Designing a minibinder for ribosomal protein uS8

Target, small ribosomal subunit protein uS8 from the Parcubacteria group: MDPVSDMFIRIKNAQRAGHQRVQIPYSRLKHEIAKVLERHGFLDQIERRGKRVRKVLEVGLKGGKDAPAVHDIAFISKPSRRLYSSWRELRAHGRRGIVVVSTPKGVMSGAEARAAKVGGELIAEVW

Starting binder, 63 residues: MKILKLIILKIKKIIVQYKIRYLEQNPDWDEDEDDEEFKRIRKEMFEKLEKLNEEIEELEAEL

This is the structural model for those sequences.
Amino acid sequence: MDPVSDMFIRIKNAQRAGHQRVQIPYSRLKHEIAKVLERHGFLDQIERRGKRVRKVLEVGLKGGKDAPAVHDIAFISKPSRRLYSSWRELRAHGRRGIVVVSTPKGVMSGAEARAAKVGGELIAEVW
Amino acid sequence: MKILKLIILKIKKIIVQYKIRYLEQNPDWDEDEDDEEFKRIRKEMFEKLEKLNEEIEELEAEL
């Protein structure tokens, strides 16, 4: 399974179960994705724990079962095909919430990428 | 000839996309020690990708 898809599945499952925190195997990409989600109010209290290959990313979930901050996540890029979008075309994505984009300036939301006038690879839509 | 060149460019694009994914998912990068080098390398790879996308688009418009 794609590591980013695994991250989103873990978040979705923990949110549905009403857990307060979830652990995700660490990578730089996942950390940057989590920061975007925190910045936009979907997650909180991002922490790195452990050392080297056992490093994990621990993130807080908001709203519990009754008013979950993360309702759903739709993966846009597939392992077999990565979708690239120019910053001008980013308006077509993230209409319910945000789209997460990997750009030369880092991972950011589609709105942030458009403001910075950078395109990138579309990762997922989160709402 | 243009068709062959287009195929070669698309293969190069796939290779660059793979390298970007490998860079971003590599746990050996230390955010505290290697952050500026990581950012520089990522920017260079995305710039290569953008140039490839432009070349592909131009060639497709000629077909």

The target site combines helical residues such as Pro3, Arg28, Leu29 and Glu32 with strand and loop residues such as Arg82, Tyr84, Pro104 and Glu121. The starting binder, which begins as the best design so far, has no reliable placement on the target. All structures and effects here come from computation, not experiment.

What do the binder replacements E31W, F38W, L49F and N53M, at loop and second-helix positions with no established contacts, do to binding?

Prediction: They weaken it. The mutant remains unplaced, so contacts cannot explain the decline.

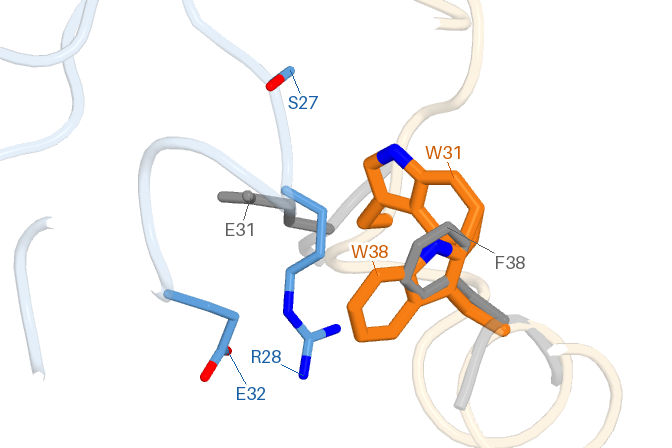
E31W and F38W near target Ser27, Arg28 and Glu32, with the old binder laid onto the new pose, old side chains gray, new ones orange and target residues blue. Throughout, dashed lines are the polar contacts of just the one model drawn; the text goes by what most predictions agree on, which may be fewer bonds.

Would you keep or drop R21I, which changes a first-helix arginine with no known partner?

Prediction: Either way; binding hardly shifts. Ile21 rests against the target's Arg82, apparently to little benefit, and the starting design stays.

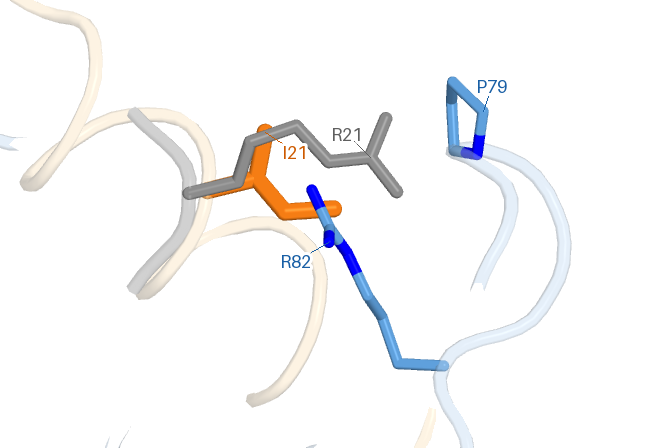
R21I with target Pro79 and Arg82.

Is R21E, which reverses that arginine's charge, harmful or helpful?

Prediction: Neither, apparently. The mutant finds no dependable position, so this says little about which charge belongs here.

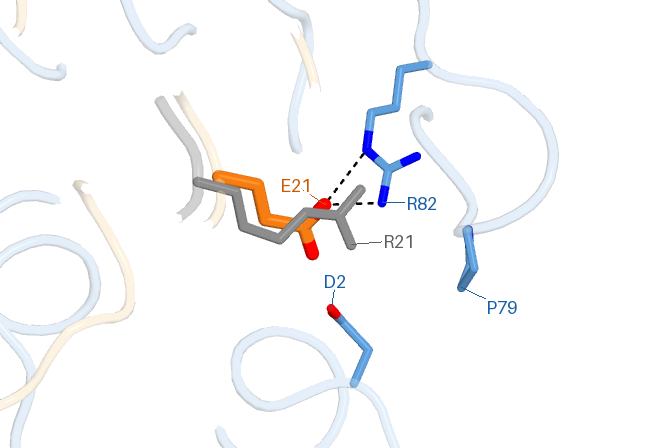
R21E with target Asp2, Pro79 and Arg82.

Should I prioritize I14T and Q17M in the first helix with N53F in the second, all at positions without established contacts?

Prediction: Yes; expected binding rises greatly, and this becomes the best design so far. Met17 lies against the target's Arg82, Leu83, Tyr84 and Glu121, Phe53 also meets Tyr84, and Thr14 has no lasting partner. Burying nonpolar surface around Tyr84 plausibly anchors the binder, though the replacements are not tested separately here.

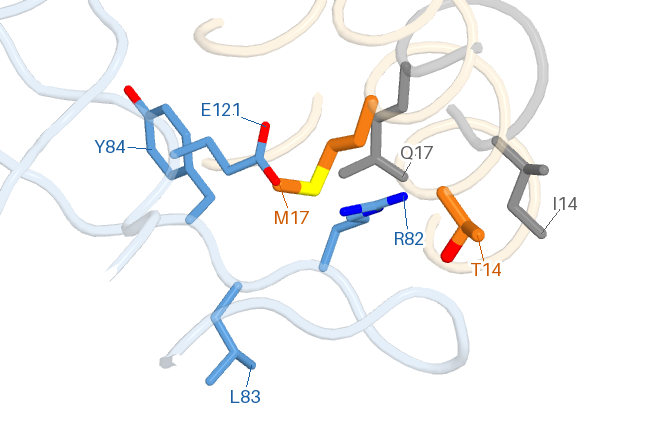
Q17M and I14T with target Arg82, Leu83, Tyr84 and Glu121.

First-helix Gln25 sits against the target's Pro3 and Leu29. I'm curious: does Q25Y hold the target more firmly than the best design so far?

Prediction: No, far less firmly. Tyr25 additionally reaches the target's Asp2 and Val4, but binder Met17, Tyr18 and Arg21 lose contact with target Glu121, Arg82 and Leu29, respectively. The bulky ring may push the helix out of place.

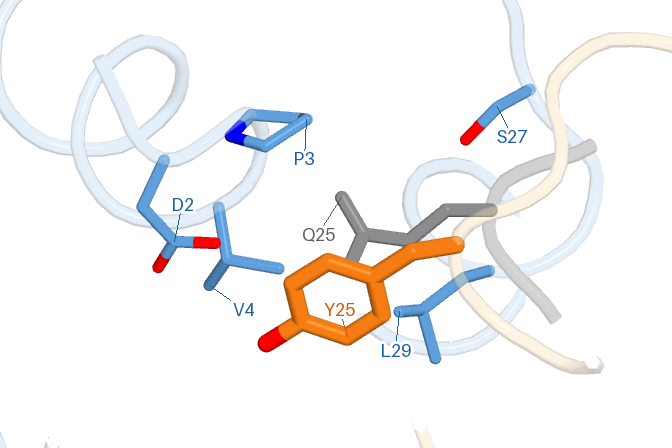
Q25Y with target Asp2, Pro3, Val4 and Leu29.

Binder Gln25 touches target Pro3 and Leu29, loop Asp32 pairs with target Arg48, and second-helix Arg42 pairs with target Glu32 near Arg28. Claim: Q25N, D32K and R42M together make a better binder. Agree or disagree?

Prediction: Disagree; it binds much worse and has no trustworthy placement. Removing the partners for those salt bridges is a likely cause, though the shorter Asn25 may contribute.

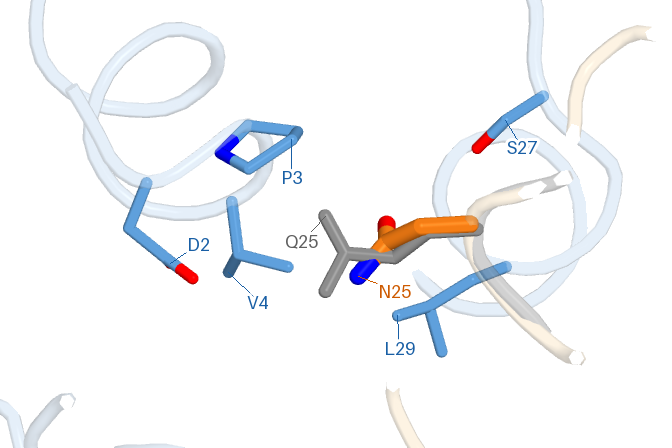
Q25N with target Asp2, Pro3, Val4 and Leu29.

What does Q25E, at the same spot beside target Pro3 and Leu29, do to binding?

Prediction: It strengthens binding and is carried forward. Glu25 keeps both contacts, probably because it matches glutamine's size. Yet it sits near the target's negative Asp2, and binder Asp30 loses a salt bridge to target Lys55, so the contacts leave the gain unexplained.

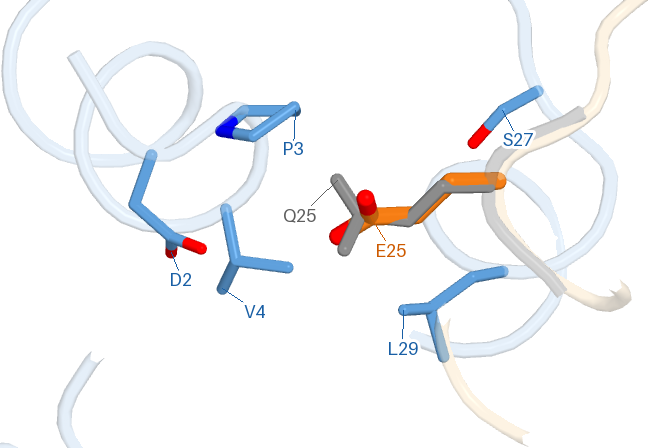
Q25E with target Asp2, Pro3, Val4 and Leu29.

Binder Glu25 touches target Pro3 and Leu29, while loop Glu31 hydrogen-bonds to target Tyr26 and His31 and pairs with Arg28 and Arg48. In the second helix, Asp35 pairs with target Arg28, and Phe46 covers target Ser102, Thr103 and Pro104. Would you keep or drop a mutant with E25Q, E31L, D35E and F46L?

Prediction: Drop it; modelled binding suffers badly and the placement becomes uncertain. Gln25 was compatible with docking earlier, so suspicion falls mainly on the others, especially Leu31, which cannot reproduce glutamate's polar network.

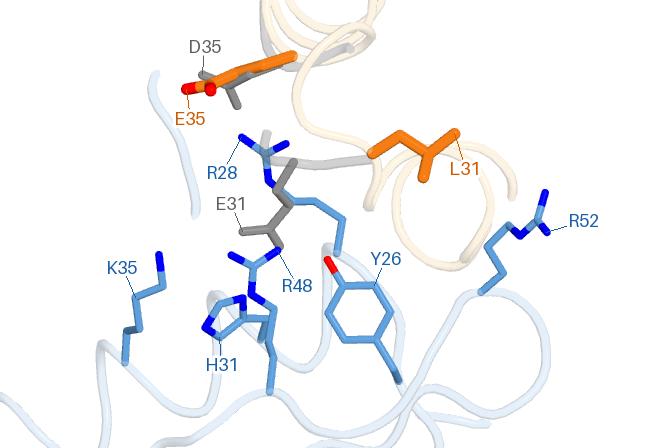
E31L and D35E, laid onto the earlier design's pose, with target Tyr26, Arg28, His31 and Arg48.

First-helix Glu24 touches target Leu29, sharing a backbone hydrogen bond, and bonds to Ser102 near Glu121. Binder Lys39 and Arg42 lie near target Arg28, with Arg42 bridging to Glu32. Is combining E24F, K39D and R42N harmful or helpful?

Prediction: Very harmful, apparently, with no reliable docking. Asp39 ought to suit the positive Arg28, so losing Arg42 or adding bulk at 24 seems the likelier cause.

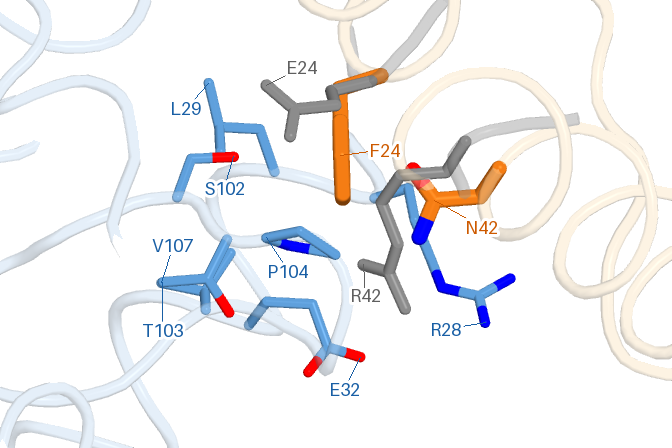
E24F and R42N with target Arg28, Leu29, Glu32, Ser102 and Pro104.

Binder Met17 lies on target Arg82, Leu83, Tyr84 and Glu121, and Tyr18 touches target Arg82 and bonds to Pro79's backbone. In the second helix, Lys43 grazes target Pro104 and Glu57 neighbors target Glu89. Should I prioritize M17Q, Y18D, K43M and E57K together?

Prediction: No; expected binding falls. Asp18 and Lys57 form salt bridges with target Arg82 and Glu89, and Met43 settles on target Pro104, but Gln17 retains only Arg82. The new charge pairs probably cannot repay the lost packing and backbone bond.

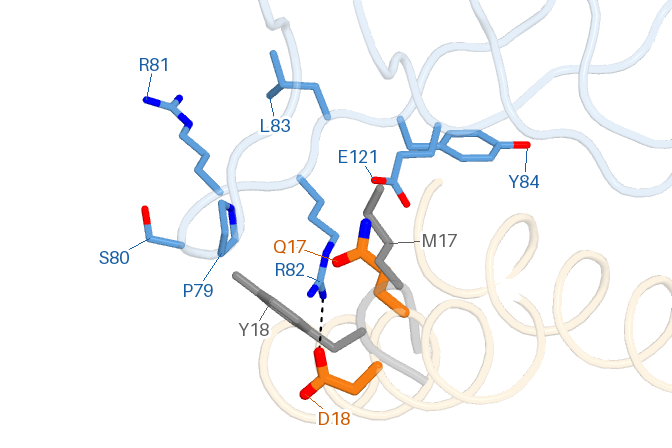
M17Q and Y18D with target Pro79, Arg82, Leu83, Tyr84 and Glu121.

Binder Phe53 touches target Tyr84 and Ser86. Does reverting it with F53N leave the target bound more firmly?

Prediction: No, about as firmly, and Phe53 stays. Asn53 still reaches target Tyr84, although binder Glu31 loses its bridge to target Arg48. The ring appears dispensable, which points toward Met17, or possibly Thr14, as the source of the earlier large gain.

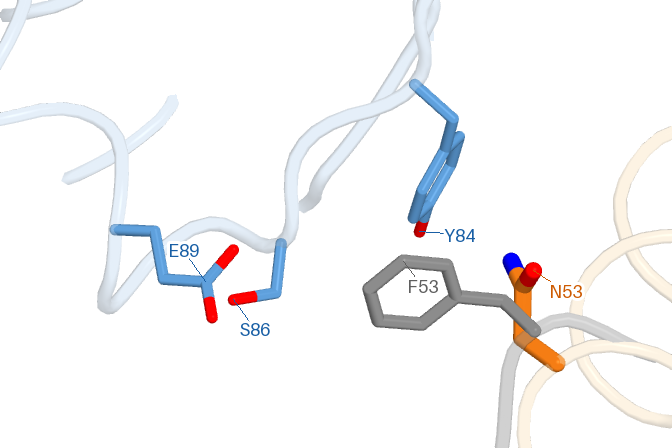
F53N with target Tyr84, Ser86 and Glu89.

Second-helix Glu47 has no consistent target partner. Claim: the E47A mutant binds better than the best design so far. Agree or disagree?

Prediction: Disagree; it is about equal and is not adopted. Ala47 also stays clear of the target, which likely explains the indifference.

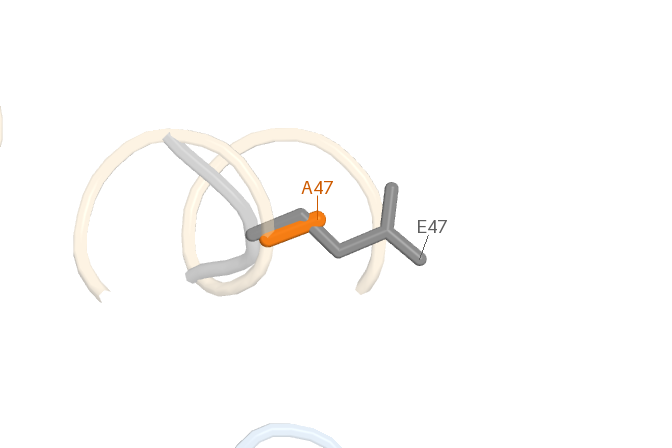
E47A, with no target residue near enough to draw.

Second-helix Glu50 only brushes the target's Tyr84. What does E50F do to binding?

Prediction: It weakens binding sharply. Phe50 lies against target Tyr84 and Pro104, while binder Met17 loses target Glu121. The ring looks chemically suitable but may disturb the fit in these surroundings.

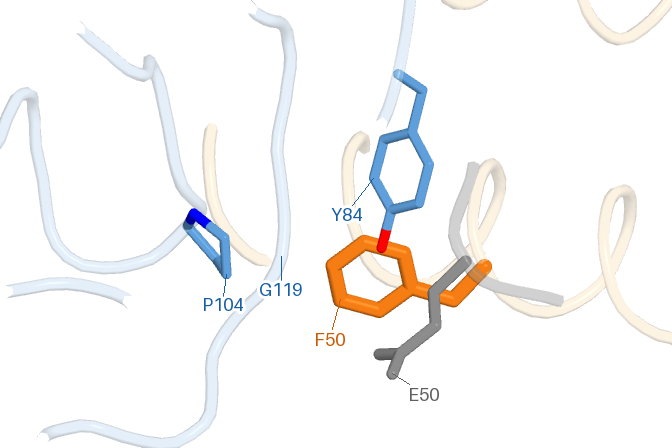
E50F with target Tyr84, Pro104 and Gly119.

Binder Tyr18 engages target Pro79 and Arg82, and Arg21 bridges target Asp2 and Glu121 while touching Leu29 and Arg82. The binder's loop Trp29 skims target Tyr26 and Lys55, and its Phe53 meets target Tyr84 and Ser86. Would you keep or drop Y18Q, R21W, W29M and F53Y together?

Prediction: Drop them; modelled binding suffers greatly. Gln18 and Met29 have no stable partners, Tyr53 keeps target Tyr84, and Trp21 touches target Val4, Leu29, Arg82 and Glu121 without salt bridges. Losing the polar anchors at 18 and 21 may outweigh new charge pairs in the binder's loop.

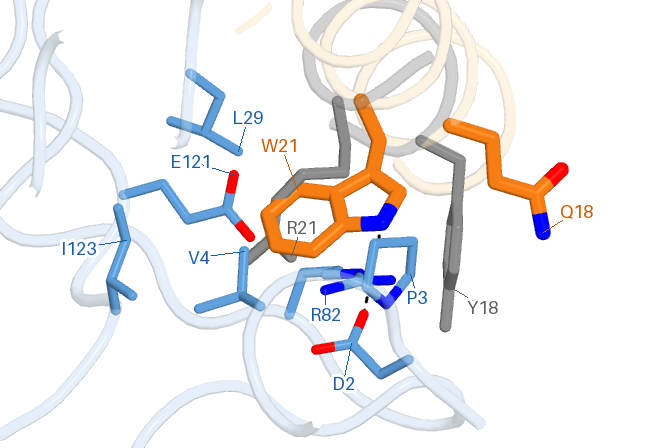
R21W and Y18Q with target Asp2, Val4, Leu29, Arg82 and Glu121.

Binder Glu24 bonds to target Leu29 and Ser102 near the like-charged Glu121, and Glu47 has no regular partner. Binder Leu49 rests on target Tyr84, which Glu50 grazes. Is combining E24L, E47A, L49V and E50F harmful or helpful?

Prediction: Helpful, apparently, and all four enter the best design so far. Leu24 touches target Leu29, giving up the hydrogen bonds but removing the repulsion. Ala47 remains free, Val49 keeps target Tyr84, and Phe50 spans target Tyr84, Pro104 and Gly119. Binder Tyr18 gains bonds to the backbone of target Ser80 and Arg81, though Met17 and Arg21 shed some packing. Since E50F alone is unfavorable and E47A neutral, Leu24 or the smaller Val49 may allow a seating that accommodates the ring.

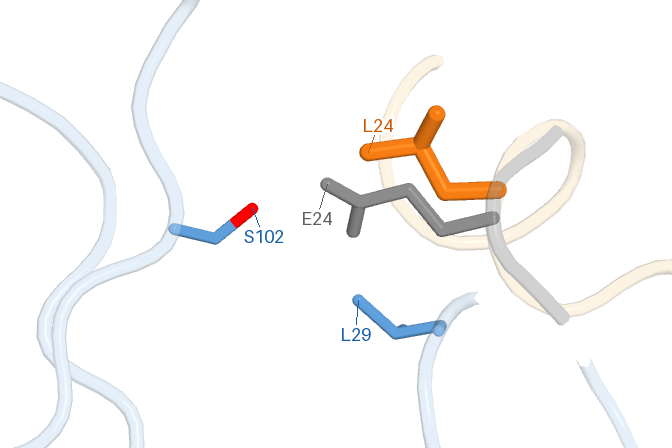
E24L with target Leu29 and Ser102.

Binder Arg42, close to target Arg28, pairs with target Glu32 and both touches Pro104 and bonds to its backbone. Should I prioritize R42I?

Prediction: No; expected binding falls steeply. Ile42 holds no persistent contact, and renewed first-helix contacts with target Leu29 do not compensate. Arginine's reach and charged tip seem important, consistent with the earlier mutants carrying Met42 or Asn42.

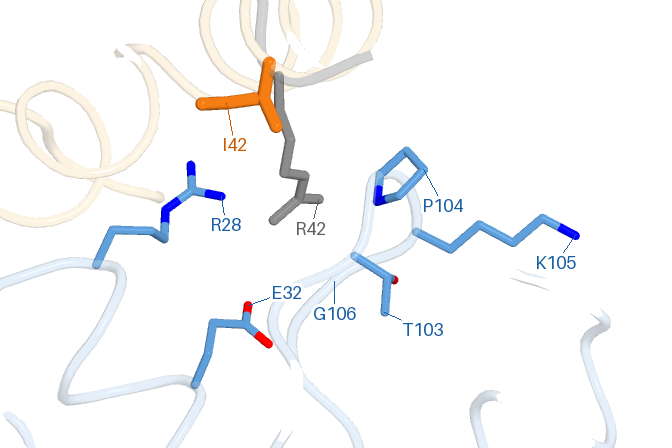
R42I with target Arg28, Glu32 and Pro104.

Second-helix Phe38 lies against the target's Arg28. Does F38M leave the target bound more firmly than the best design so far?

Prediction: No, much less firmly, and the binder's position becomes uncertain. A flat aromatic ring can stack against arginine, which flexible methionine probably cannot match.

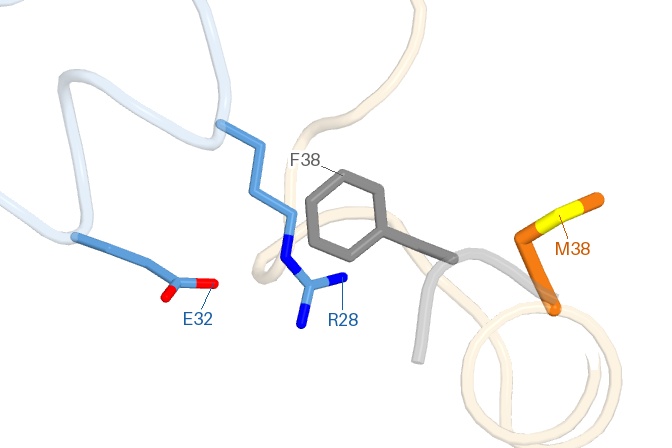
F38M, laid onto the earlier design's pose, with target Arg28 and Glu32.

The best design overall carries I14T, Q17M, E24L, Q25E, E47A, L49V, E50F and N53F. It has a confidently modelled interface and is predicted to bind far better than the start.

Final sequence: MKILKLIILKIKKTIVMYKIRYLLENPDWDEDEDDEEFKRIRKEMFAKVFKLFEEIEELEAEL

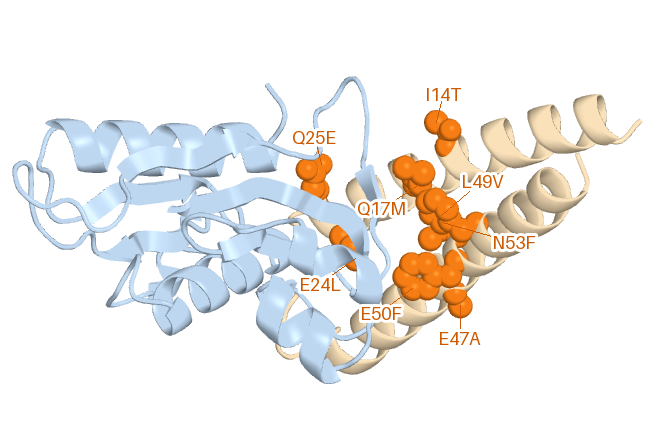
The final complex, with the target pale blue, the binder pale orange and side chains that differ from the start as orange spheres.

What does this target want from a binder? The predictions favor nonpolar cover around its Tyr84 and Pro104, supplied by binder Met17, Phe46, Val49 and Phe50, with binder Leu24 on target Leu29. Single replacements most clearly support an aromatic ring at 38 against target Arg28, arginine at 42 reaching target Glu32 and Pro104, and glutamate at 25 beside target Pro3.

With less direct evidence, they favor Tyr18 bonding to the target backbone from Pro79 to Arg81, Arg21 bridging target Asp2 and Glu121, and acids at 31 and 35 facing the target's Arg28, Lys35 and Arg48. Binder positions 47 and 53 look tolerant. The predictions argue against a bulky ring at 25, a hydrophobic substitute at 42, trading packing for extra salt bridges, and introducing Phe50 without its accompanying replacements.